# Recognition of a helical surface on a YgaB family protein by a nanobody

A helical surface that mixes hydrocarbon with polar and acidic groups poses a double problem: a binder must cover the nonpolar side chains without stripping water from polar groups it cannot pair. The target here, a YgaB family protein from Ectobacillus (possibly a single domain of it), presented such a surface.

Target sequence: MNEFDRLVEAQLKTMDQLLDLQTTLERYQIAFRTGEDVAEKILDTKQQLQGIQELFEIQTKQIIESFERDQAVHT

Starting nanobody: QVQLVESGGGLVQAGGSLRLSCAASGSISSIYRMGWYRQAPGKQRELVAAIFSGGAIFYADSVKGRFTISRDNAKNTVYLQMNSLKPGDTAVYYCNLIARRSVGFQEYWGQGTQVTVSS

This is the structural model for those sequences.
Amino acid sequence: MNEFDRLVEAQLKTMDQLLDLQTTLERYQIAFRTGEDVAEKILDTKQQLQGIQELFEIQTKQIIESFERDQAVHT
Amino acid sequence: QVQLVESGGGLVQAGGSLRLSCAASGSISSIYRMGWYRQAPGKQRELVAAIFSGGAIFYADSVKGRFTISRDNAKNTVYLQMNSLKPGDTAVYYCNLIARRSVGFQEYWGQGTQVTVSS
């Protein structure tokens, strides 16, 4: 399995985690609006989202660089 | 919101070809990726092919050289040309779109289309 394929597969997992965290955050925000004591959970989830989004950006750069490297070799 | 409209599935003999289409309609801000997943009975859903907004293209090893993904950016439509079909390609094929939002992402799925490859 080449580098590009590995990077894409890693980002598939990162995207799944990101989408799951977004869903979790939305649930907490609804619960907060209905009076539940979830302010700390909202903050914690936002911090996790920030971290996973940073990882996603790093992976995006790696994927683009790997793709461009493969294109240059075959051109 | 966004709706994905799929077409092109069906029954075909081994060695045959099918072309799937997926048109995205509605308010789409910024597309990160469009692609196709498939799920056969008793198996996990797998990414078959994807095209990223920057033009990078991914194929699963099992379909490389046989399937071709393409996109018409003006129509927000993605195509999957499936050639040299094998019984192992039998599955429900799902169109998938991931859009960037101002905060985070939004994922959309089509309802799926059955592809059946008979020997």

Residues are numbered sequentially along each chain, not by an antibody convention. Each mutant was made from, and compared with, the best design so far, called the working design. All structures and outcomes were computed predictions, and none was tested by experiment.

## The CDR loops and the target's nonpolar side chains

The mutation F58L replaced a CDR2 ring that rested against the target's F4, D5 and V8. In this mutant, the predicted interaction with the target was greatly weakened, and the starting design was retained. No reliable binding geometry emerged. Leucine is nonpolar too, but its smaller, branched side chain probably could not cover the helix as a flat ring did.

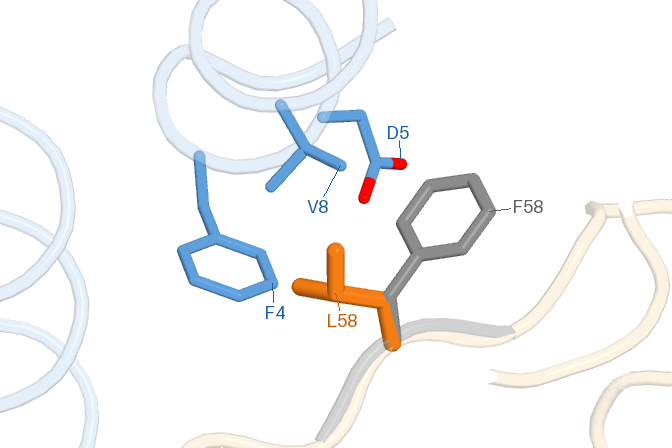
F58L laid onto the earlier design's pose, with the old side chain in gray, the new one in orange and target residues F4, D5 and V8 in blue. These views use one predicted model apiece and draw its polar contacts as dashes; the text counts only contacts that most of the models share.

I98S/R100N altered CDR3, where I98 lay against the target's M15 and R100 only grazed its F56. Upon mutation, the complex was predicted to form far less readily, and both changes were dropped. The nanobody could not be placed with confidence. Loss of nonpolar cover over M15 was a plausible cause, although the two mutations were not separated.

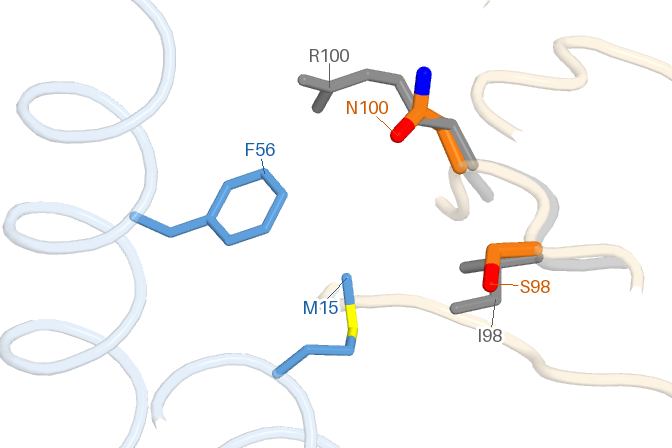
I98S/R100N superimposed on the earlier pose, with target M15 and F56.

I57L/F105W changed I57, at the fringe of the target's F4 and F67, and F105, which nestled against target M15, L18 and F56 while its backbone hydrogen-bonded to Q22. Relative to the working design, the pair sharply weakened the modelled association and was discarded. No dependable complex was obtained. The indole may have been too large for the space around position 105, but a contribution from I57L could not be excluded.

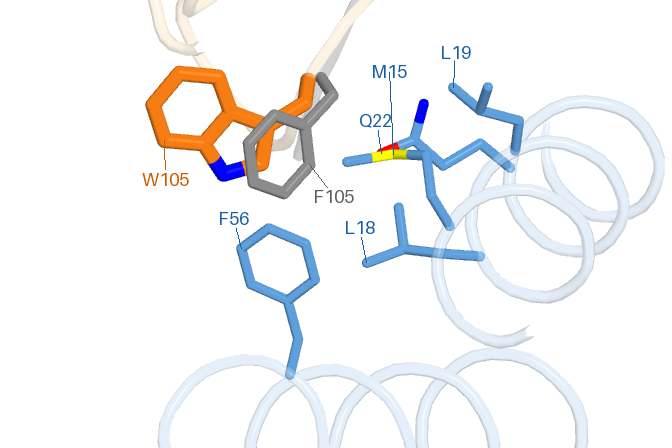
F105W on the earlier pose, among target M15, L18, L19, Q22 and F56.

In Y32L/G104H, the CDR1 tyrosine had hydrogen-bonded to the target's Q11 and leaned on its F56, whereas the CDR3 glycine had merely brushed target Q22 and Q53. The expected effect was much weaker binding, and neither mutation was kept. The binding mode was left undefined. Leucine offers neither a hydroxyl nor a ring, which may have mattered, as may the added bulk of histidine.

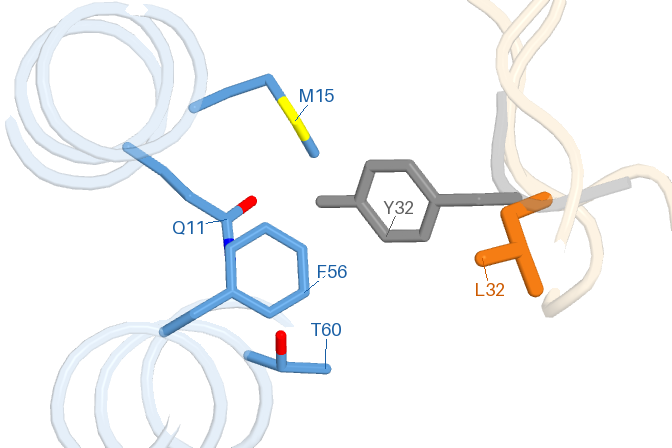
Y32L on the earlier pose, beside target Q11, M15, F56 and T60.

F58W/F105Y enlarged two binder rings, the first facing target F4, D5 and V8 and the second facing M15, L18 and F56. In this mutant, the computed interaction was weakened, so the working design stood. Both new residues kept the same partners, including the backbone hydrogen bond to target Q22. The contacts therefore did not explain the decline.

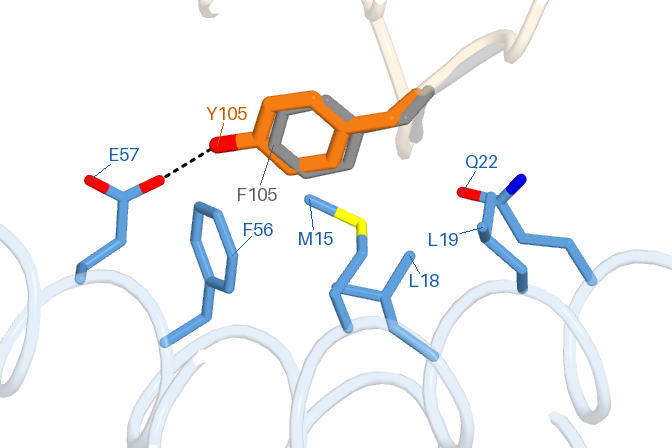
F105Y with target M15, L18, L19, Q22, F56 and E57.

I98R, made alone, put a charged side chain in place of the isoleucine that met the target's M15. Upon this mutation, the modelled complex formed much less readily, and isoleucine was retained. No trustworthy arrangement was found. Together with the earlier serine mutant, this suggested that position 98 needed a compact nonpolar group, even with the target's acidic D16 nearby.

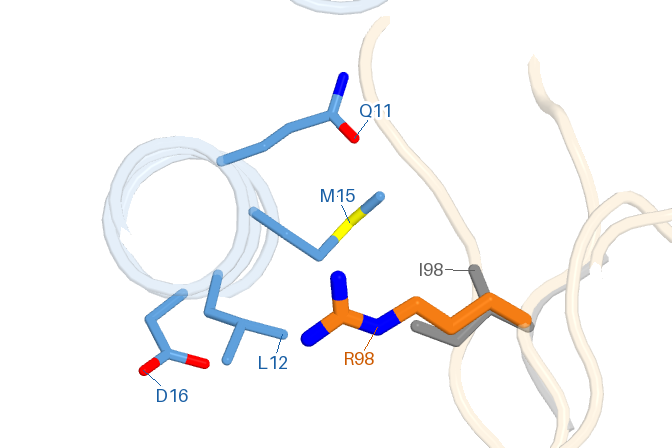
I98R on the earlier pose, near target Q11, L12, M15 and D16.

## CDR2 and the surface around target F4 and V8

A56L/R100S enlarged an alanine that touched the target's F4 and F67 and shortened the arginine at the edge of its F56. Relative to the working design, the predicted association was essentially unaltered, and the pair was not adopted. L56 kept alanine's partners, S100 made no lasting contact, and the binder's F58 exchanged target F4 for E9. Arginine at 100 thus seemed dispensable at this stage, pointing to I98S as the likelier cause of the loss in I98S/R100N.

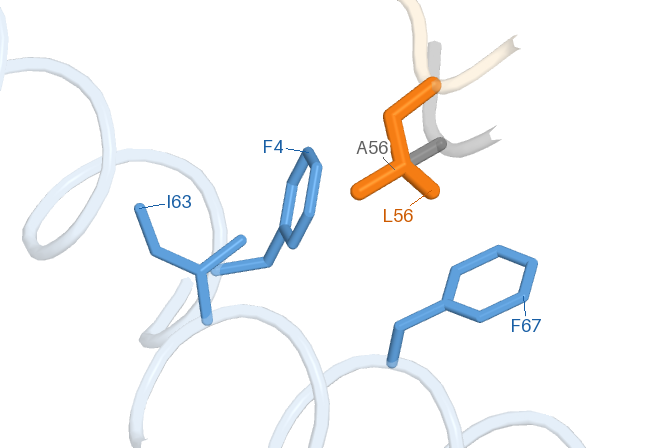
A56L with target F4, I63 and F67.

A56V/F58Y branched the same alanine, beside target F4 and F67, and added a hydroxyl to the ring lying on target F4, D5 and V8. The predicted effect was stronger binding, and this mutant became the working design. The earlier contacts survived, while V56 reached the target's I64 and Y58 hydrogen-bonded to its E9. Valine plausibly filled more nonpolar space, and a phenolic hydroxyl is a good donor to a carboxylate, but the gain could not be assigned to either alone.

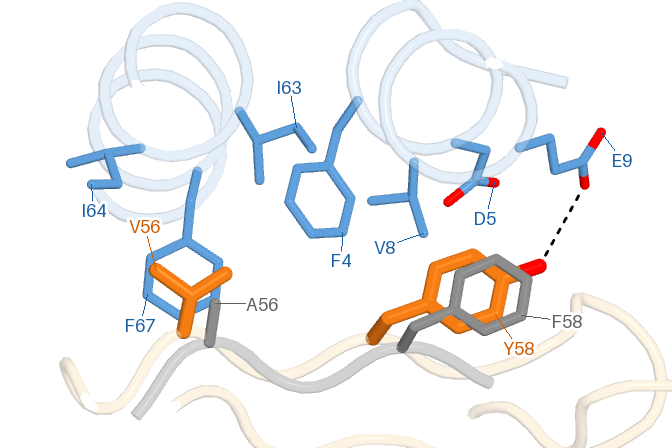
A56V/F58Y with target F4, D5, V8, E9, I63, I64 and F67.

F52L/E107T changed F52 of CDR2, now only lightly touching target V8 and Q11, and E107 of CDR3, which lay along target L19. In this mutant, the modelled interaction was severely weakened, and both mutations were rejected. No credible placement remained to inspect. The ring may have supported neighboring binder side chains, or threonine may have been too short to reach L19.

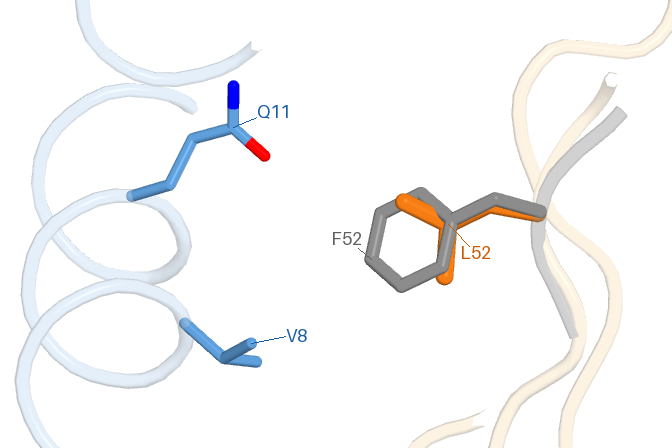
F52L on the earlier pose, with target V8 and Q11.

## CDR3 and the polar rim

V103G removed a CDR3 side chain that had made only glancing contact with the target's Q22. Upon this mutation, the complex was predicted to form more readily, and G103 joined the working design. Its backbone now hydrogen-bonded to the target's Q53. Glycine permits backbone angles that valine resists, so the loop probably gained the freedom to bring its main chain to that amide.

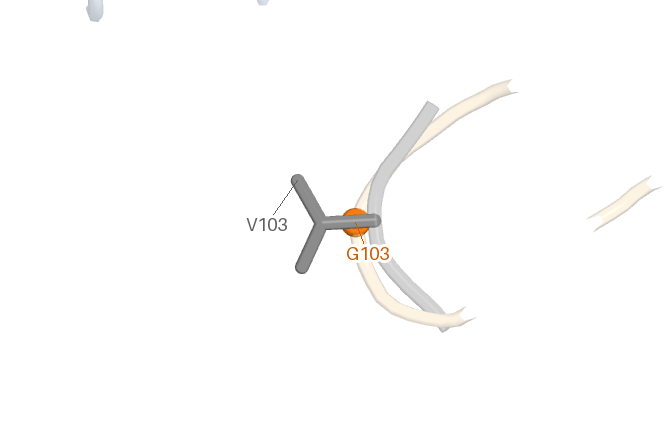
V103G, with no target residue near enough to be drawn.

G104V/E107R replaced the adjacent glycine, which skimmed target Q22 and Q53, and reversed the charge of the residue on target L19. Relative to the working design, the pair strengthened the computed association, and both mutations were carried forward. R107 kept the L19 contact and formed a salt bridge with target D16, while V104 only brushed Q22. Elsewhere, the binder's Y32 settled against target T60, and its F52 against V8. Replacing an acid near D16 with a long cation was an attractive explanation, though valine's share remained unknown.

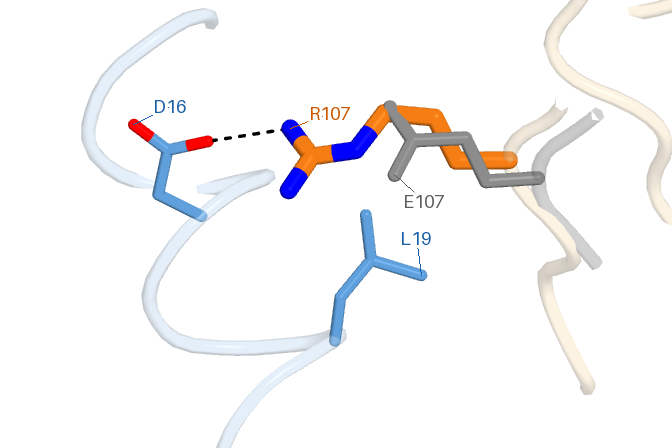
E107R with target D16 and L19.

## CDR1, CDR3 and the surface between target Q11 and L19

Y32H/R107M exchanged the tyrosine, by then hydrogen-bonded to target Q11 and T60 and pressed against F56 and T60, along with the arginine that spanned target D16 and L19. Binding was expected to become far weaker, and the mutant was set aside. Its position on the target was uncertain. Methionine cannot form a salt bridge and histidine lacks tyrosine's reach, so either mutation could have been responsible.

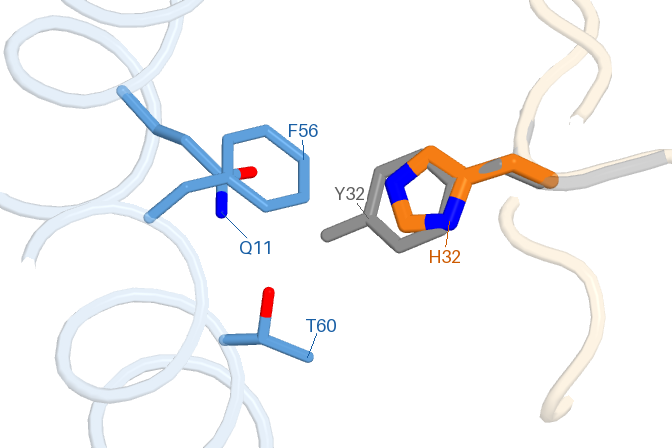
Y32H on the earlier pose, with target Q11, F56 and T60.

Y32A/R33M cut back the ring that engaged target Q11, F56 and T60 and neutralized its neighbor, which scarcely met target L12. In this mutant, the predicted interaction was greatly weakened, and the working design was unchanged. A32 had no persistent partner. New contacts joined binder M33 to target M15, F52 to L12 and M15, and V56 to I63, but binder Y58 lost its hydrogen bond to E9 and F105 lost touch with M15. The interface had apparently shifted, and the new nonpolar contacts did not repay the losses.

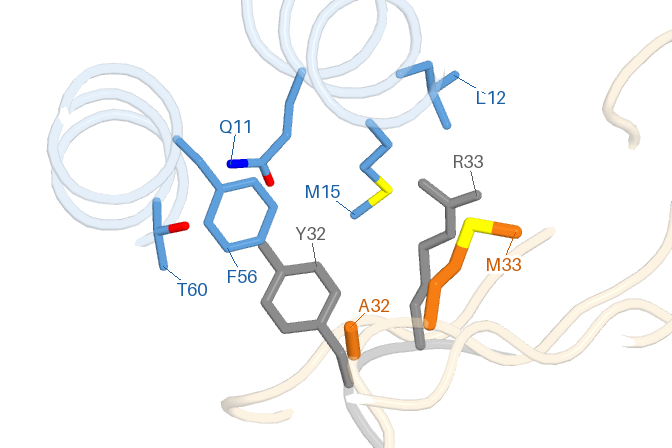
Y32A/R33M with target Q11, L12, M15, F56 and T60.

G55S/F105T altered a CDR2 glycine at the margin of target F67 and the CDR3 ring seated among target M15, L18 and F56. Upon mutation, the computed complex formed far less readily, and neither change was retained. No binding mode could be assigned with confidence. Small, polar threonine probably left the nonpolar patch uncovered, although serine might also have disturbed the CDR2 turn.

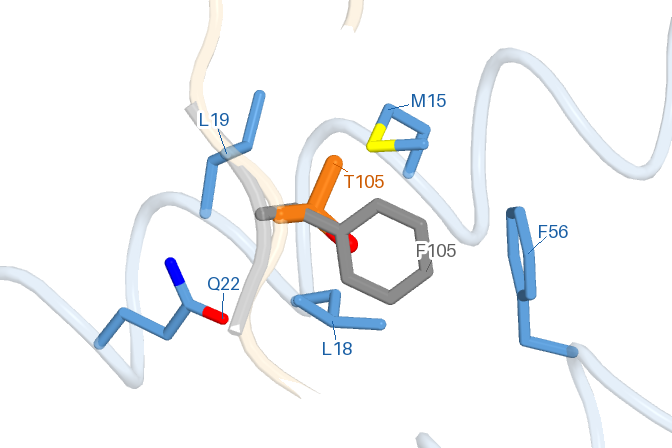
F105T on the earlier pose, facing target M15, L18, L19, Q22 and F56.

Y32H/R33E changed the CDR1 tyrosine that met target Q11, F56 and T60 and reversed the charge of the arginine bordering target L12. Relative to the working design, the pair markedly weakened the predicted association and was dropped. H32 still lay against F56 but made neither hydrogen bond, and E33 stayed at the edge of L12. A ring alone thus seemed insufficient at position 32, though an added acid near an acidic target could also have been costly.

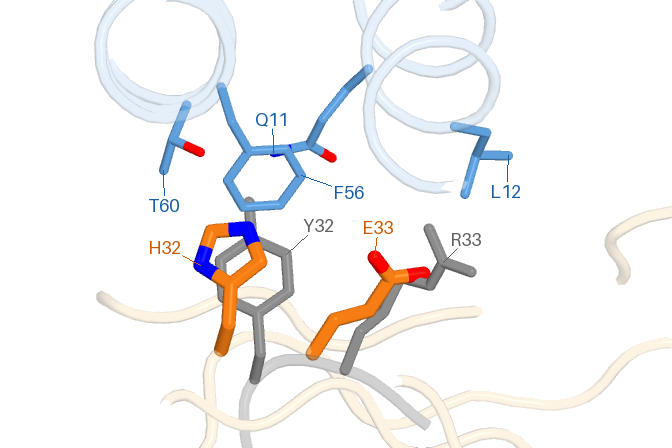
Y32H/R33E with target Q11, L12, F56 and T60.

R107H changed only the arginine that paired with the target's D16 and rested on its L19. The predicted effect was much weaker binding, and arginine stayed. No well-defined complex resulted. Histidine is shorter and mostly uncharged at neutral pH, so it presumably served neither partner well. Because glutamate had supported a complex in earlier designs, lost charge was unlikely to be the whole explanation, and side-chain shape may also have counted.

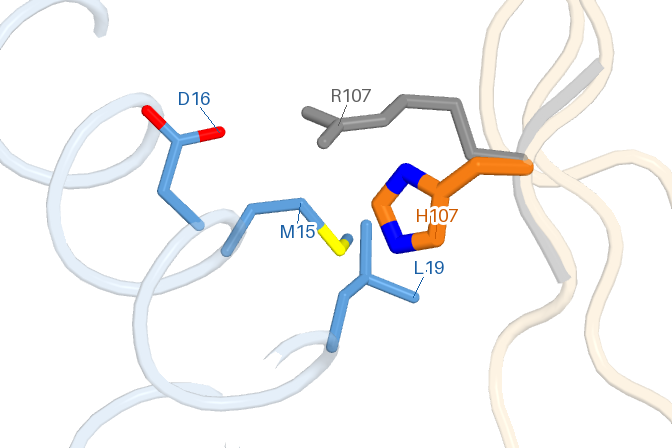
R107H on the earlier pose, near target M15, D16 and L19.

F105L substituted an aliphatic side chain for the ring that contacted target M15, L18 and F56. In this mutant, the modelled interaction was drastically weakened, and phenylalanine was kept. The nanobody again lacked a reliable placement. Since mutants carrying tryptophan, tyrosine or threonine here had also fared worse, albeit alongside other mutations, the patch appeared to select the size and shape of a plain phenyl ring.

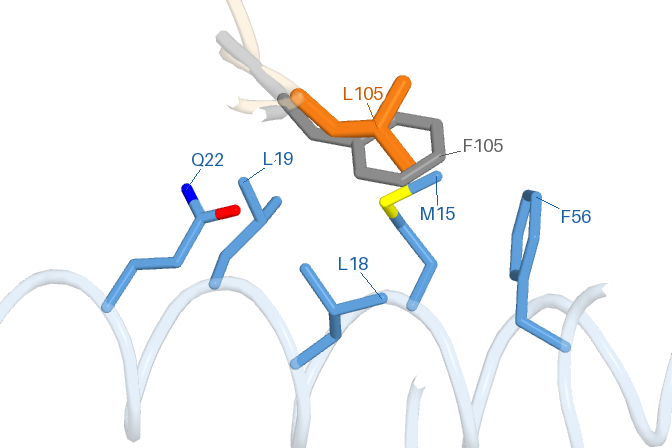
F105L on the earlier pose, among target M15, L18, L19, Q22 and F56.

## The interface as a whole

The best design was A56V/F58Y/V103G/G104V/E107R. It was predicted to bind far better than the starting nanobody, and its interface was modelled with confidence.

Final nanobody: QVQLVESGGGLVQAGGSLRLSCAASGSISSIYRMGWYRQAPGKQRELVAAIFSGGVIYYADSVKGRFTISRDNAKNTVYLQMNSLKPGDTAVYYCNLIARRSGVFQRYWGQGTQVTVSS

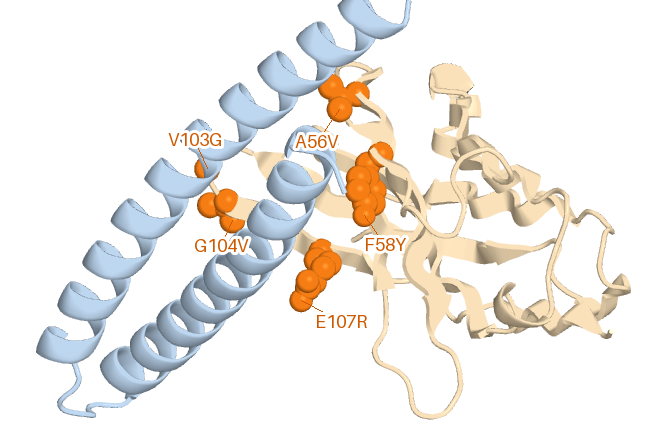
The final complex, with the target in pale blue, the binder in pale orange and side chains that differ from the start as orange spheres.

The predictions favored aromatic anchors matched to their surroundings. The binder's F105 covered target M15, L18 and F56. Its tyrosines sat where nonpolar surface adjoined polar partners: Y32 lay on F56 and bonded to Q11 and T60, while Y58 lay on F4, D5 and V8 and bonded to E9. Nonpolar binder residues completed the cover, with I98 on M15, L47 on L12, F52 on V8, and V56 on F4 and F67.

At the rim, the predictions favored glycine at 103, whose backbone met target Q53, and a long cation at 107, spanning target L19 and D16. The binder's R100 and K64 formed further salt bridges, to E57 and D5 respectively, although neither was tested alone. The changes to avoid, on this computed evidence, were replacing the anchor rings with smaller side chains, enlarging F105, placing a polar or charged group at 98, and giving up the hydroxyl of Y32 or the arginine at 107.